# A helical minibinder against a MarR family regulator

The target is a MarR family transcriptional regulator from Micrococcales.

Target sequence: MTQSAPVLTSHRSSQVGEVLAAVIRLSRSLANPRSTPFGSTVLTRTQLDVLFFLAHAPDSVTPGQLAALLQVTPGAVTQLVDQLREHDMVEQFASDQDGRVRLLRLTTSARSQVETFESIAIQRCAPWFDTLTDEALTDLAGLLAQVKGGS

Starting design: MSRKERIEREFKRMYLEERIRDLEFLINMTILLLKNFNISEERRRDLREFLADFIEMKEEAVRELEEVLRQ

The two are predicted to dock like this:
């Protein structure tokens, strides 16, 4: 006896389907690669997230703060940081207040590259939202923030 | 090969591996939507087009990864 999938006939099932189709549409647009200001270097999303966080952090960042932000293990942060240090994008230094505390920051070159990348990315994506008012765009961001993704 | 070139190759490998995983996820999600959700025919036509695009992108990424691993 072969089991068939449950029938999802509710109105909510259809609403979820429409949202997921929209997510797939946007994902196709994002999956289409473009040149970047990092030269021939390509970065994973997680590597980019680290660079963006460091570029915008108001103070120097510990590896623990980075692990908490990214919701990854300390070992995963160590690997990410080591990769970025090897490629001269992140540097590590001792805290002025406590020499045992290690701090992270972008190298000068990486900061410039990240700022250029952000400008290009915003210019590339902004037209996708041209039909939305400022208020609608704010509302959309808020609604998406409320959605809990699967693990 | 220079140190810079080795590091760039390593990053390209990691990027391509992530891209393949992402494309596999998109392919699977698109198939799931086509098989299990009651969505409009317009959306279904779009999803079939996107599915073909994702498959082509994945095949290209696999070829690029094979080149990187060969060197």
């Amino acid at each position: 006896m072969t089991q068939s999938a449950p029938v999802l006939t509710s109105h909510r099932s259809s609403q979820v389907g429409e949202v997921l189709a929209a997510v797939i549409r946007l994902s196709r647009s994002l999956a289409n690669p473009r040149s970047t200001p990092f030269g021939s270097t390509v970065l994973t999303r997680t590597q980019l997230d680290v660079l963006f966080f460091l570029a915008h952090a108001p103070d120097s960042v510990t590896p623990g703060q980075l692990a908490a932000l990214l919701q990854v293990t300390p070992g995963a942060v160590t690997q990410l940081v080591d990769q970025l240090r090897e490629h001269d994008m992140v540097e590590q230094f001792a805290s002025d207040q406590d020499g045992r505390v290690r701090l992270l920051r972008l190298t000068t070159s990486a900061r410039s590259q990240v700022e250029t990348f952000e400008s290009i990315a915003i210019q590339r994506c902004a037209p996708w939202f041209d039909t939305l008012t400022d208020e609608a765009l704010t509302d959309l961001a808020g609604l998406l923030a409320q959605v809990k993704g699967g693990s | 090969m220079s140190r810079k070139e080795r590091i760039e190759r390593e990053f390209k490998r990691m990027y391509l591996e992530e891209r393949i995983r992402d494309l596999e996820f998109l392919i699977n999600m698109t198939i799931l939507l086509l098989k299990n959700f009651n969505i409009s025919e317009e959306r279904r036509r779009d999803l079939r087009e996107f599915l073909a695009d994702f498959i082509e992108m994945k095949e290209e990424a696999v070829r690029e990864l094979e080149e990187v691993l060969r060197q």

The 71-residue binder has two helices joined by a loop. Early in helix 1, its Ile7 and Phe11 lie near the target's His87, and further along its Glu18 and Asp22 meet the target's Arg45. The end of helix 1, the loop and helix 2 cover the target helix running through Gly17, Ile24 and Arg28.

Nothing here is measured in a lab: the structures and the effect of each substitution are computed predictions. Each round modifies the running best and is compared with it.

## Charged contacts on the two helices

Problem: In round 1, what does D22P do to helix 1, where the binder's Asp22 forms a salt bridge with the target's Arg45?

Solution: Predicted affinity is far lower, and the variant has no reliable placement on the target. Proline removes the charge and cannot donate a backbone hydrogen bond, so it probably disturbs the helix as well. The starting design stays.

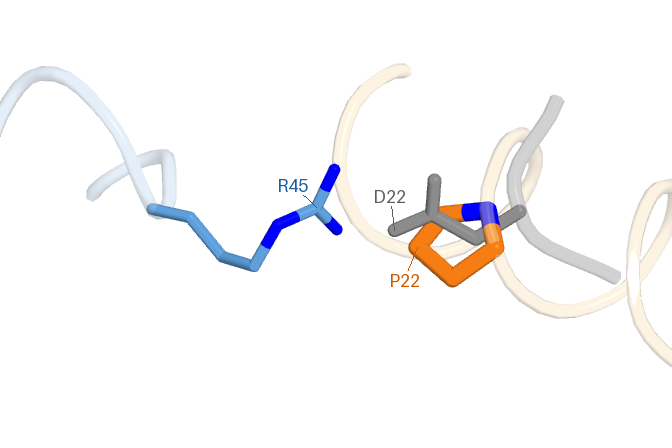
D22P near the target's Arg45, with the variant laid onto the earlier pose, the old side chain gray, the new one orange and target residues blue. These views use one predicted model apiece and draw its polar contacts as dashes; some don't hold up in repeat predictions, and the text doesn't count them.

Problem: The binder's Tyr15 rests against the target's Val42, while its Glu18 touches Thr44 and Arg45 and hydrogen-bonds to the Arg45 backbone. How does round 2 fare with Y15I and E18W?

Solution: The pair gives much lower predicted affinity and is dropped. No dependable pose emerges. Isoleucine has less reach than tyrosine, and tryptophan replaces an acid with a bulky ring, so either could be responsible.

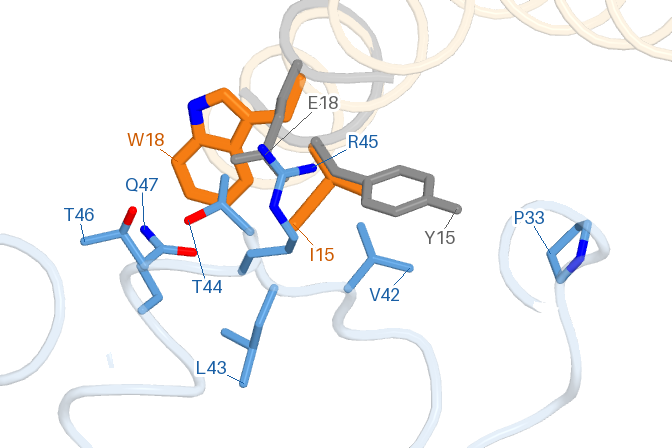
Y15I and E18W, laid onto the earlier pose, near the target's Val42, Thr44 and Arg45.

Problem: On helix 2, the binder's Arg43 pairs with the target's Glu18 but also sits near the like-charged Arg25. What follows from R43F in round 3?

Solution: Predicted affinity is lower, so arginine stays. The new ring lies against the target's Glu18, Ala21 and Ala22, but this packing and the relief from repulsion apparently do not repay the lost salt bridge.

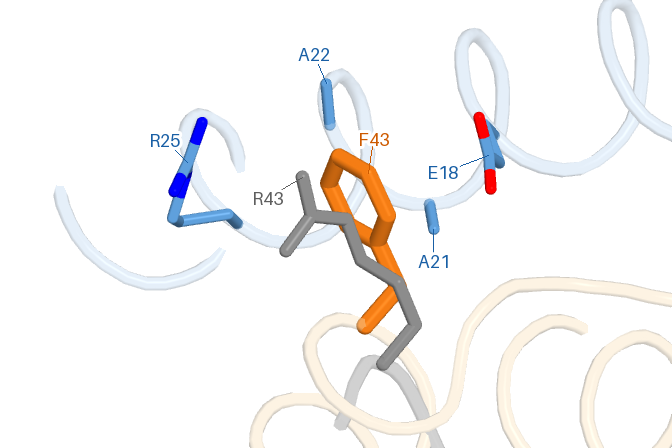
R43F beside the target's Glu18, Ala21, Ala22 and Arg25.

## The first turns of helix 1

Problem: Round 4 tries E10W. What happens when the binder's Glu10, close to the target's similarly charged Glu86, becomes aromatic?

Solution: The variant is set aside with lower predicted affinity. Tryptophan touches the target's Gln83, while the binder's Met14 loses that residue and its Lys12 loses Val42. The large ring may be displacing useful neighbors.

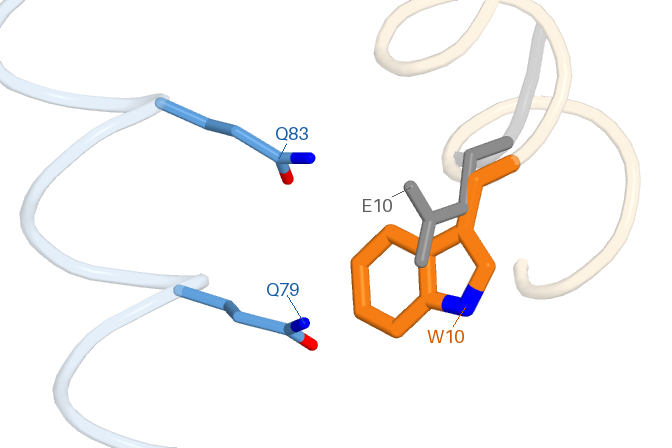
E10W near the target's Gln79 and Gln83, with the old binder laid onto the new pose.

Problem: The binder's Met14 touches the target's Gln83, and its Leu26 touches Ser27. What comes of making both polar in round 5, with M14Q and L26N?

Solution: Predicted affinity is higher, and this becomes the running best. Gln14 hydrogen-bonds to the target's Gln47, Asn26 only grazes Ile24 and Ser27, and the binder's Phe11 now reaches Leu84. An amide suits a glutamine-lined patch, but neither substitution is tested alone, so the credit cannot be assigned.

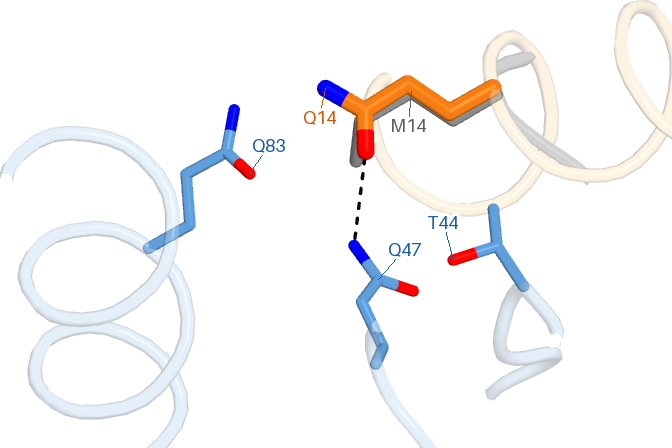
M14Q among the target's Thr44, Gln47 and Gln83.

Problem: In the running best, the binder's Arg3 forms a salt bridge with the target's Glu86. How does R3P affect the design in round 6?

Solution: Predicted affinity is higher again, and Pro3 is carried forward. It hardly meets Glu86, while the binder's Ile7 gains contact with the target's Gln83. Proline fits the first turn of a helix, where no backbone hydrogen bond donor is needed, and may steady this end.

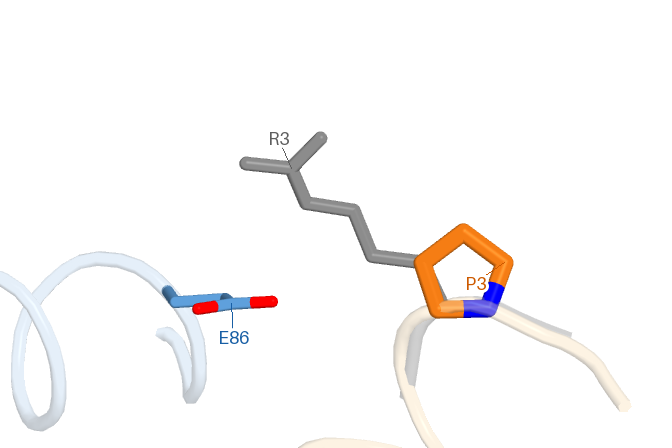
R3P near the target's Glu86.

## The loop and the patch around the target's Gln83

Problem: In the binder's loop, Phe37 lies over the target's Gly17. What does adding a hydroxyl through F37Y do in round 7?

Solution: It leads to lower predicted affinity and is not kept. Tyr37 holds no consistent target contact, and the binder's Asp46 loses its salt bridge with Arg25. The loop may sit differently in this design, though the contacts do not show why.

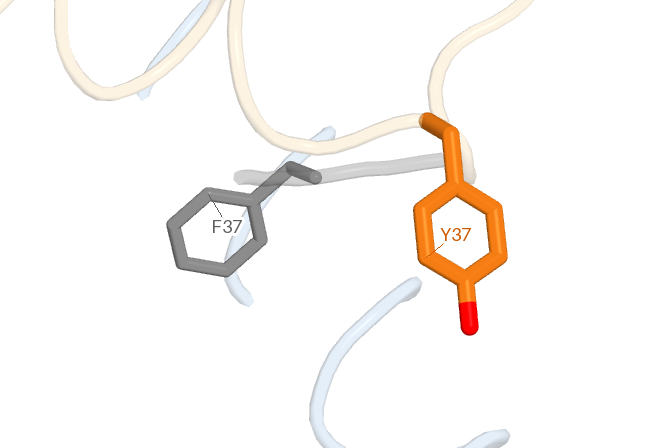
F37Y, with the old binder laid onto the new pose and no target residue close enough to be drawn.

Problem: The binder's Phe11 nestles among the target's Leu43, Gln47, Gln83, Leu84 and His87. What is the effect of F11I in round 8?

Solution: Predicted affinity is far lower, and phenylalanine remains. Ile11 reaches only Gln83, and the binder's Ile7 comes away from Gln83, Glu86 and His87. Hydrophobicity alone seems insufficient, since a short, branched side chain cannot span the pocket as the ring does.

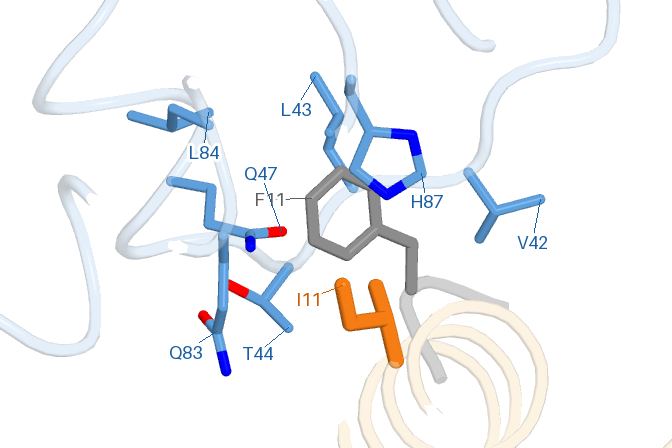
F11I amid the target's Leu43, Gln47, Gln83, Leu84 and His87.

Problem: The binder's Gln14 now hydrogen-bonds to the target's Gln47 and Gln83. How does the site respond to Q14R in round 9?

Solution: With predicted affinity much lower, the running best stands. Arg14 leans against Gln83 without those hydrogen bonds, and the binder's Ile7 and Glu8 lose their packing with His87. A long, charged side chain probably fits this space poorly.

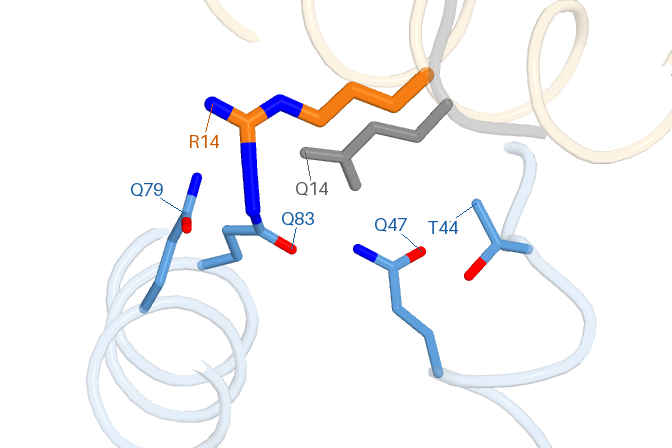
Q14R near the target's Thr44, Gln47 and Gln83.

Problem: Round 10 combines Q14E, at that same hydrogen-bonding position, with E18D. The binder's Glu18 touches the target's Thr44 and engages Arg45 through both its backbone and a salt bridge. What results?

Solution: Predicted affinity is sharply lower, and neither substitution is kept. Glu14 only brushes the target, perhaps because it lacks glutamine's hydrogen bond donor. The shorter Asp18 retains Thr44 and the backbone bond but loses the salt bridge. Both losses could contribute.

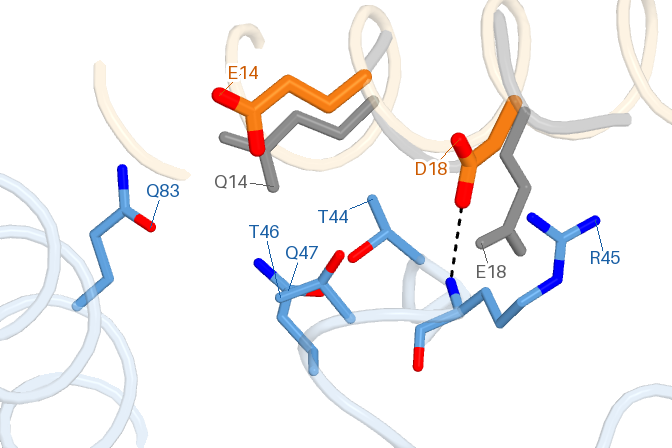
Q14E and E18D beside the target's Thr44, Arg45, Gln47 and Gln83.

## The surface around the target's Ile24

Problem: Near the end of helix 1, the binder's Leu33 contacts the target's Leu20. What does the smaller side chain of L33V bring in round 11?

Solution: Predicted affinity is higher, making this the running best. Val33 touches both Leu20 and Ile24, and the binder's Phe37 regains Val16, although its Phe50 leaves Ile24. Trimming the side chain may let the helix end and loop settle closer.

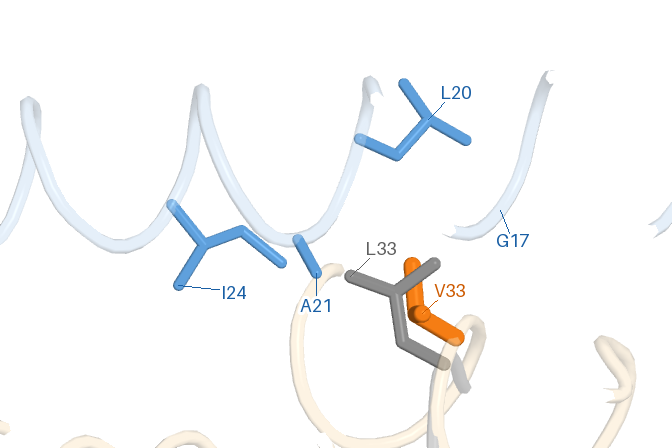
L33V facing the target's Gly17, Leu20, Ala21 and Ile24.

Problem: On helix 2, the binder's Phe50 lies along the target's Arg25 and Arg28, and its Phe54 covers Ile24, Ser27 and Arg28. What happens with F50N and F54H in round 12?

Solution: The pair is discarded, as predicted affinity is far lower. The complex has no trustworthy pose. Phenyl rings can cover isoleucine and the long stems of arginines, and the polar replacements probably do this less well, though their separate effects are unknown.

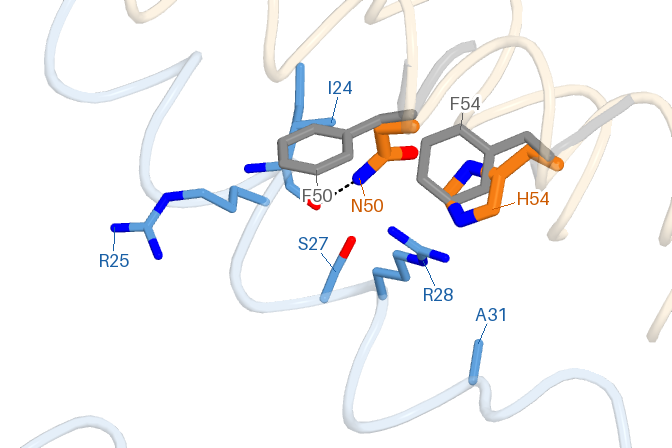
F50N and F54H near the target's Ile24, Arg25, Ser27 and Arg28.

## The Arg45 site, the loop and helix 2

Problem: Round 13 pairs D22N with R43K. The binder's Asp22 bridges to the target's Arg45, and its Arg43 now touches Ala21, near Arg25. How do these conservative substitutions fare?

Solution: Predicted affinity is much lower, so both are dropped. Lys43 keeps Ala21 and forms a salt bridge with the target's Glu18, but neutral Asn22 has no lasting contact. Losing the charge opposite Arg45 is a plausible cause, consistent with round 1, but it is not isolated.

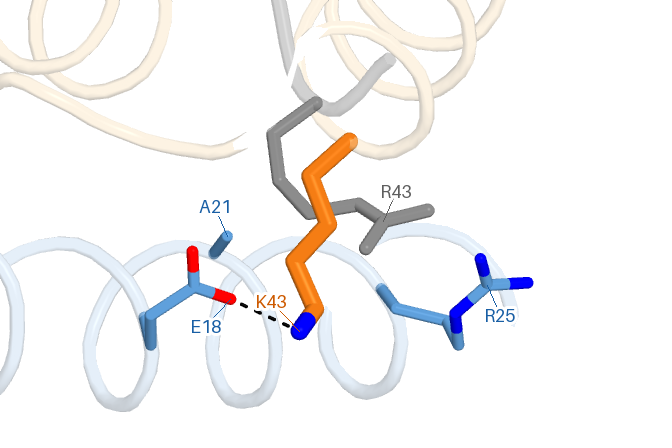
R43K beside the target's Glu18, Ala21 and Arg25.

Problem: The binder's Glu18 holds the target's Thr44 and Arg45, while its loop residue Ile39 lies against the target's Gly17 and Glu18. What do E18S and I39F do in round 14?

Solution: They give far lower predicted affinity, leaving the running best in place. Phe39 extends its contacts to Ala21, whereas Ser18 scarcely reaches Arg45. The shortened, uncharged side chain is a likely culprit, though the new ring could also carry a cost.

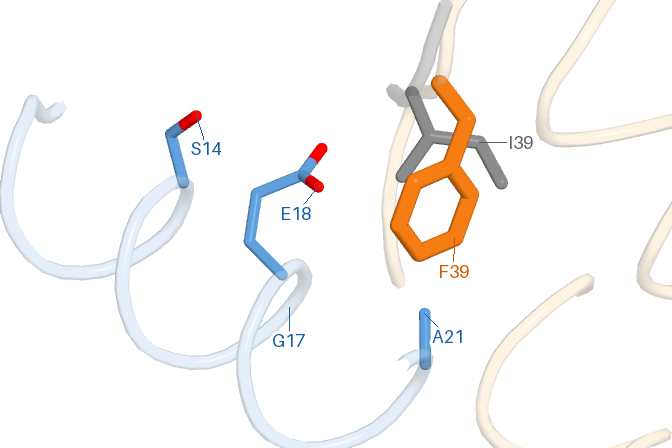
I39F near the target's Ser14, Gly17, Glu18 and Ala21.

Problem: With Val33 present, the binder's Phe37 touches the target's Ser13, Val16, Gly17 and Leu20. What does F37Y do here, in round 15?

Solution: Predicted affinity is essentially unchanged, and Phe37 stays. Tyr37 retains Val16, Gly17 and Leu20. The contrast with round 7 suggests that tolerance of the hydroxyl depends on how neighboring residues seat the loop.

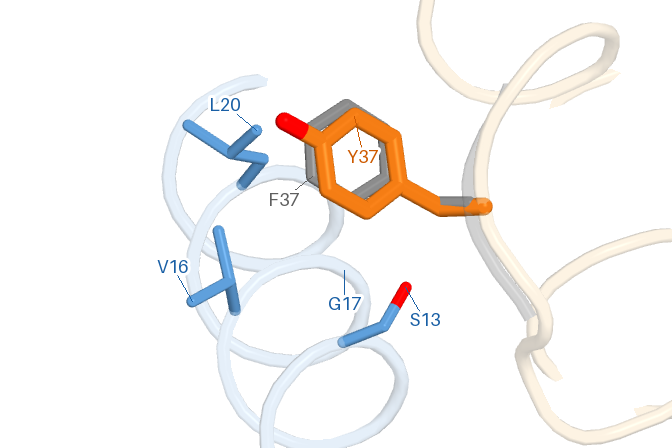
F37Y against the target's Ser13, Val16, Gly17 and Leu20.

Problem: The binder's Glu10 only skims the target's Gln83, while its Phe54 covers Ile24, Ser27 and Arg28. What comes of E10M with F54T in round 16?

Solution: Predicted affinity is far lower, and neither is carried forward. Met10 settles against Gln83 and Thr54 hydrogen-bonds to Arg28, but the ring's packing is gone and the binder's Leu47 loses Ile24. That may explain the drop, although replacing Glu10 also coincides with a loss in round 4.

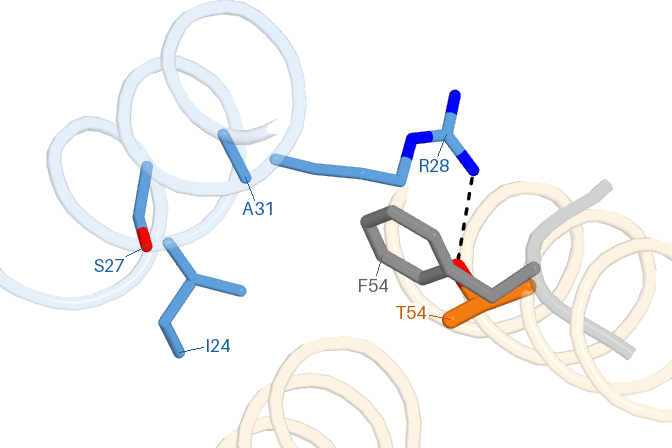
F54T near the target's Ile24, Ser27, Arg28 and Ala31.

Problem: The binder's Ser40, in the loop, hydrogen-bonds through its backbone to the target's Glu18. What does S40Y do in round 17?

Solution: Predicted affinity stays about level, so serine is retained. Tyr40 keeps the bond and adds packing against that glutamate, while the binder's Met29 loses Ile24. A bond made by the backbone plausibly leaves the side chain some freedom.

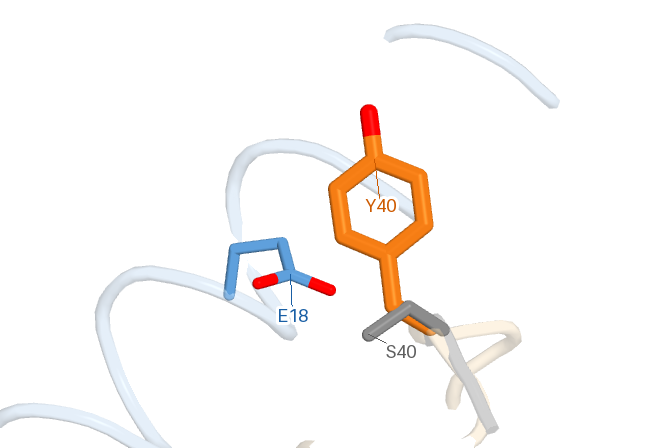
S40Y beside the target's Glu18.

## The whole interface

The best design comes from round 11 and carries R3P, M14Q, L26N and L33V. Its interface is confidently modelled, and its predicted affinity is far higher than the starting design's.

Final design: MSPKERIEREFKRQYLEERIRDLEFNINMTILVLKNFNISEERRRDLREFLADFIEMKEEAVRELEEVLRQ

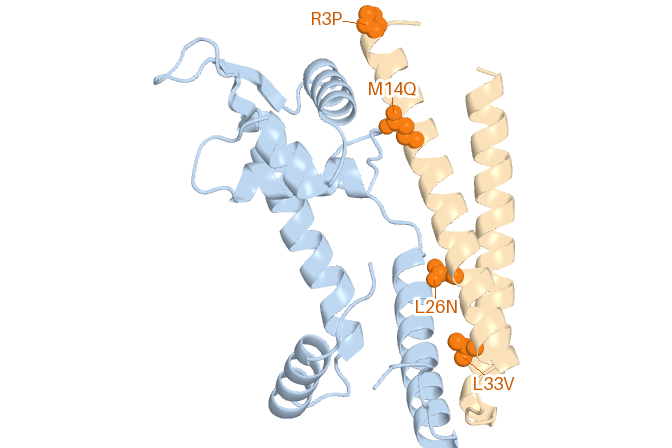
The final complex, with the target pale blue, the binder pale orange and side chains that differ from the start as orange spheres.

On helix 1, the predictions favor an aromatic ring at binder position 11, in the pocket by the target's Leu43, Leu84 and His87, and a neutral amide at 14, facing Gln47 and Gln83. They favor a full-length glutamate at 18 and an aspartate at 22 opposite the target's Arg45. Proline suits position 3, and a compact valine at 33 suits the target's Leu20 and Ile24.

Beyond that helix, the favored designs keep Phe37 in the loop, a positive residue at 43, and rings at 50 and 54 over the target's Ile24, Arg25 and Arg28. The evidence for positions 14, 18, 22, 50 and 54 rests partly or wholly on paired substitutions.

The predictions argue against proline in mid-helix, a charge at 14, bulky rings at 10 or 43, and shrinking or neutralizing the acids that face Arg45. Extra packing elsewhere does not appear to make up for giving up the central rings or those charge pairs.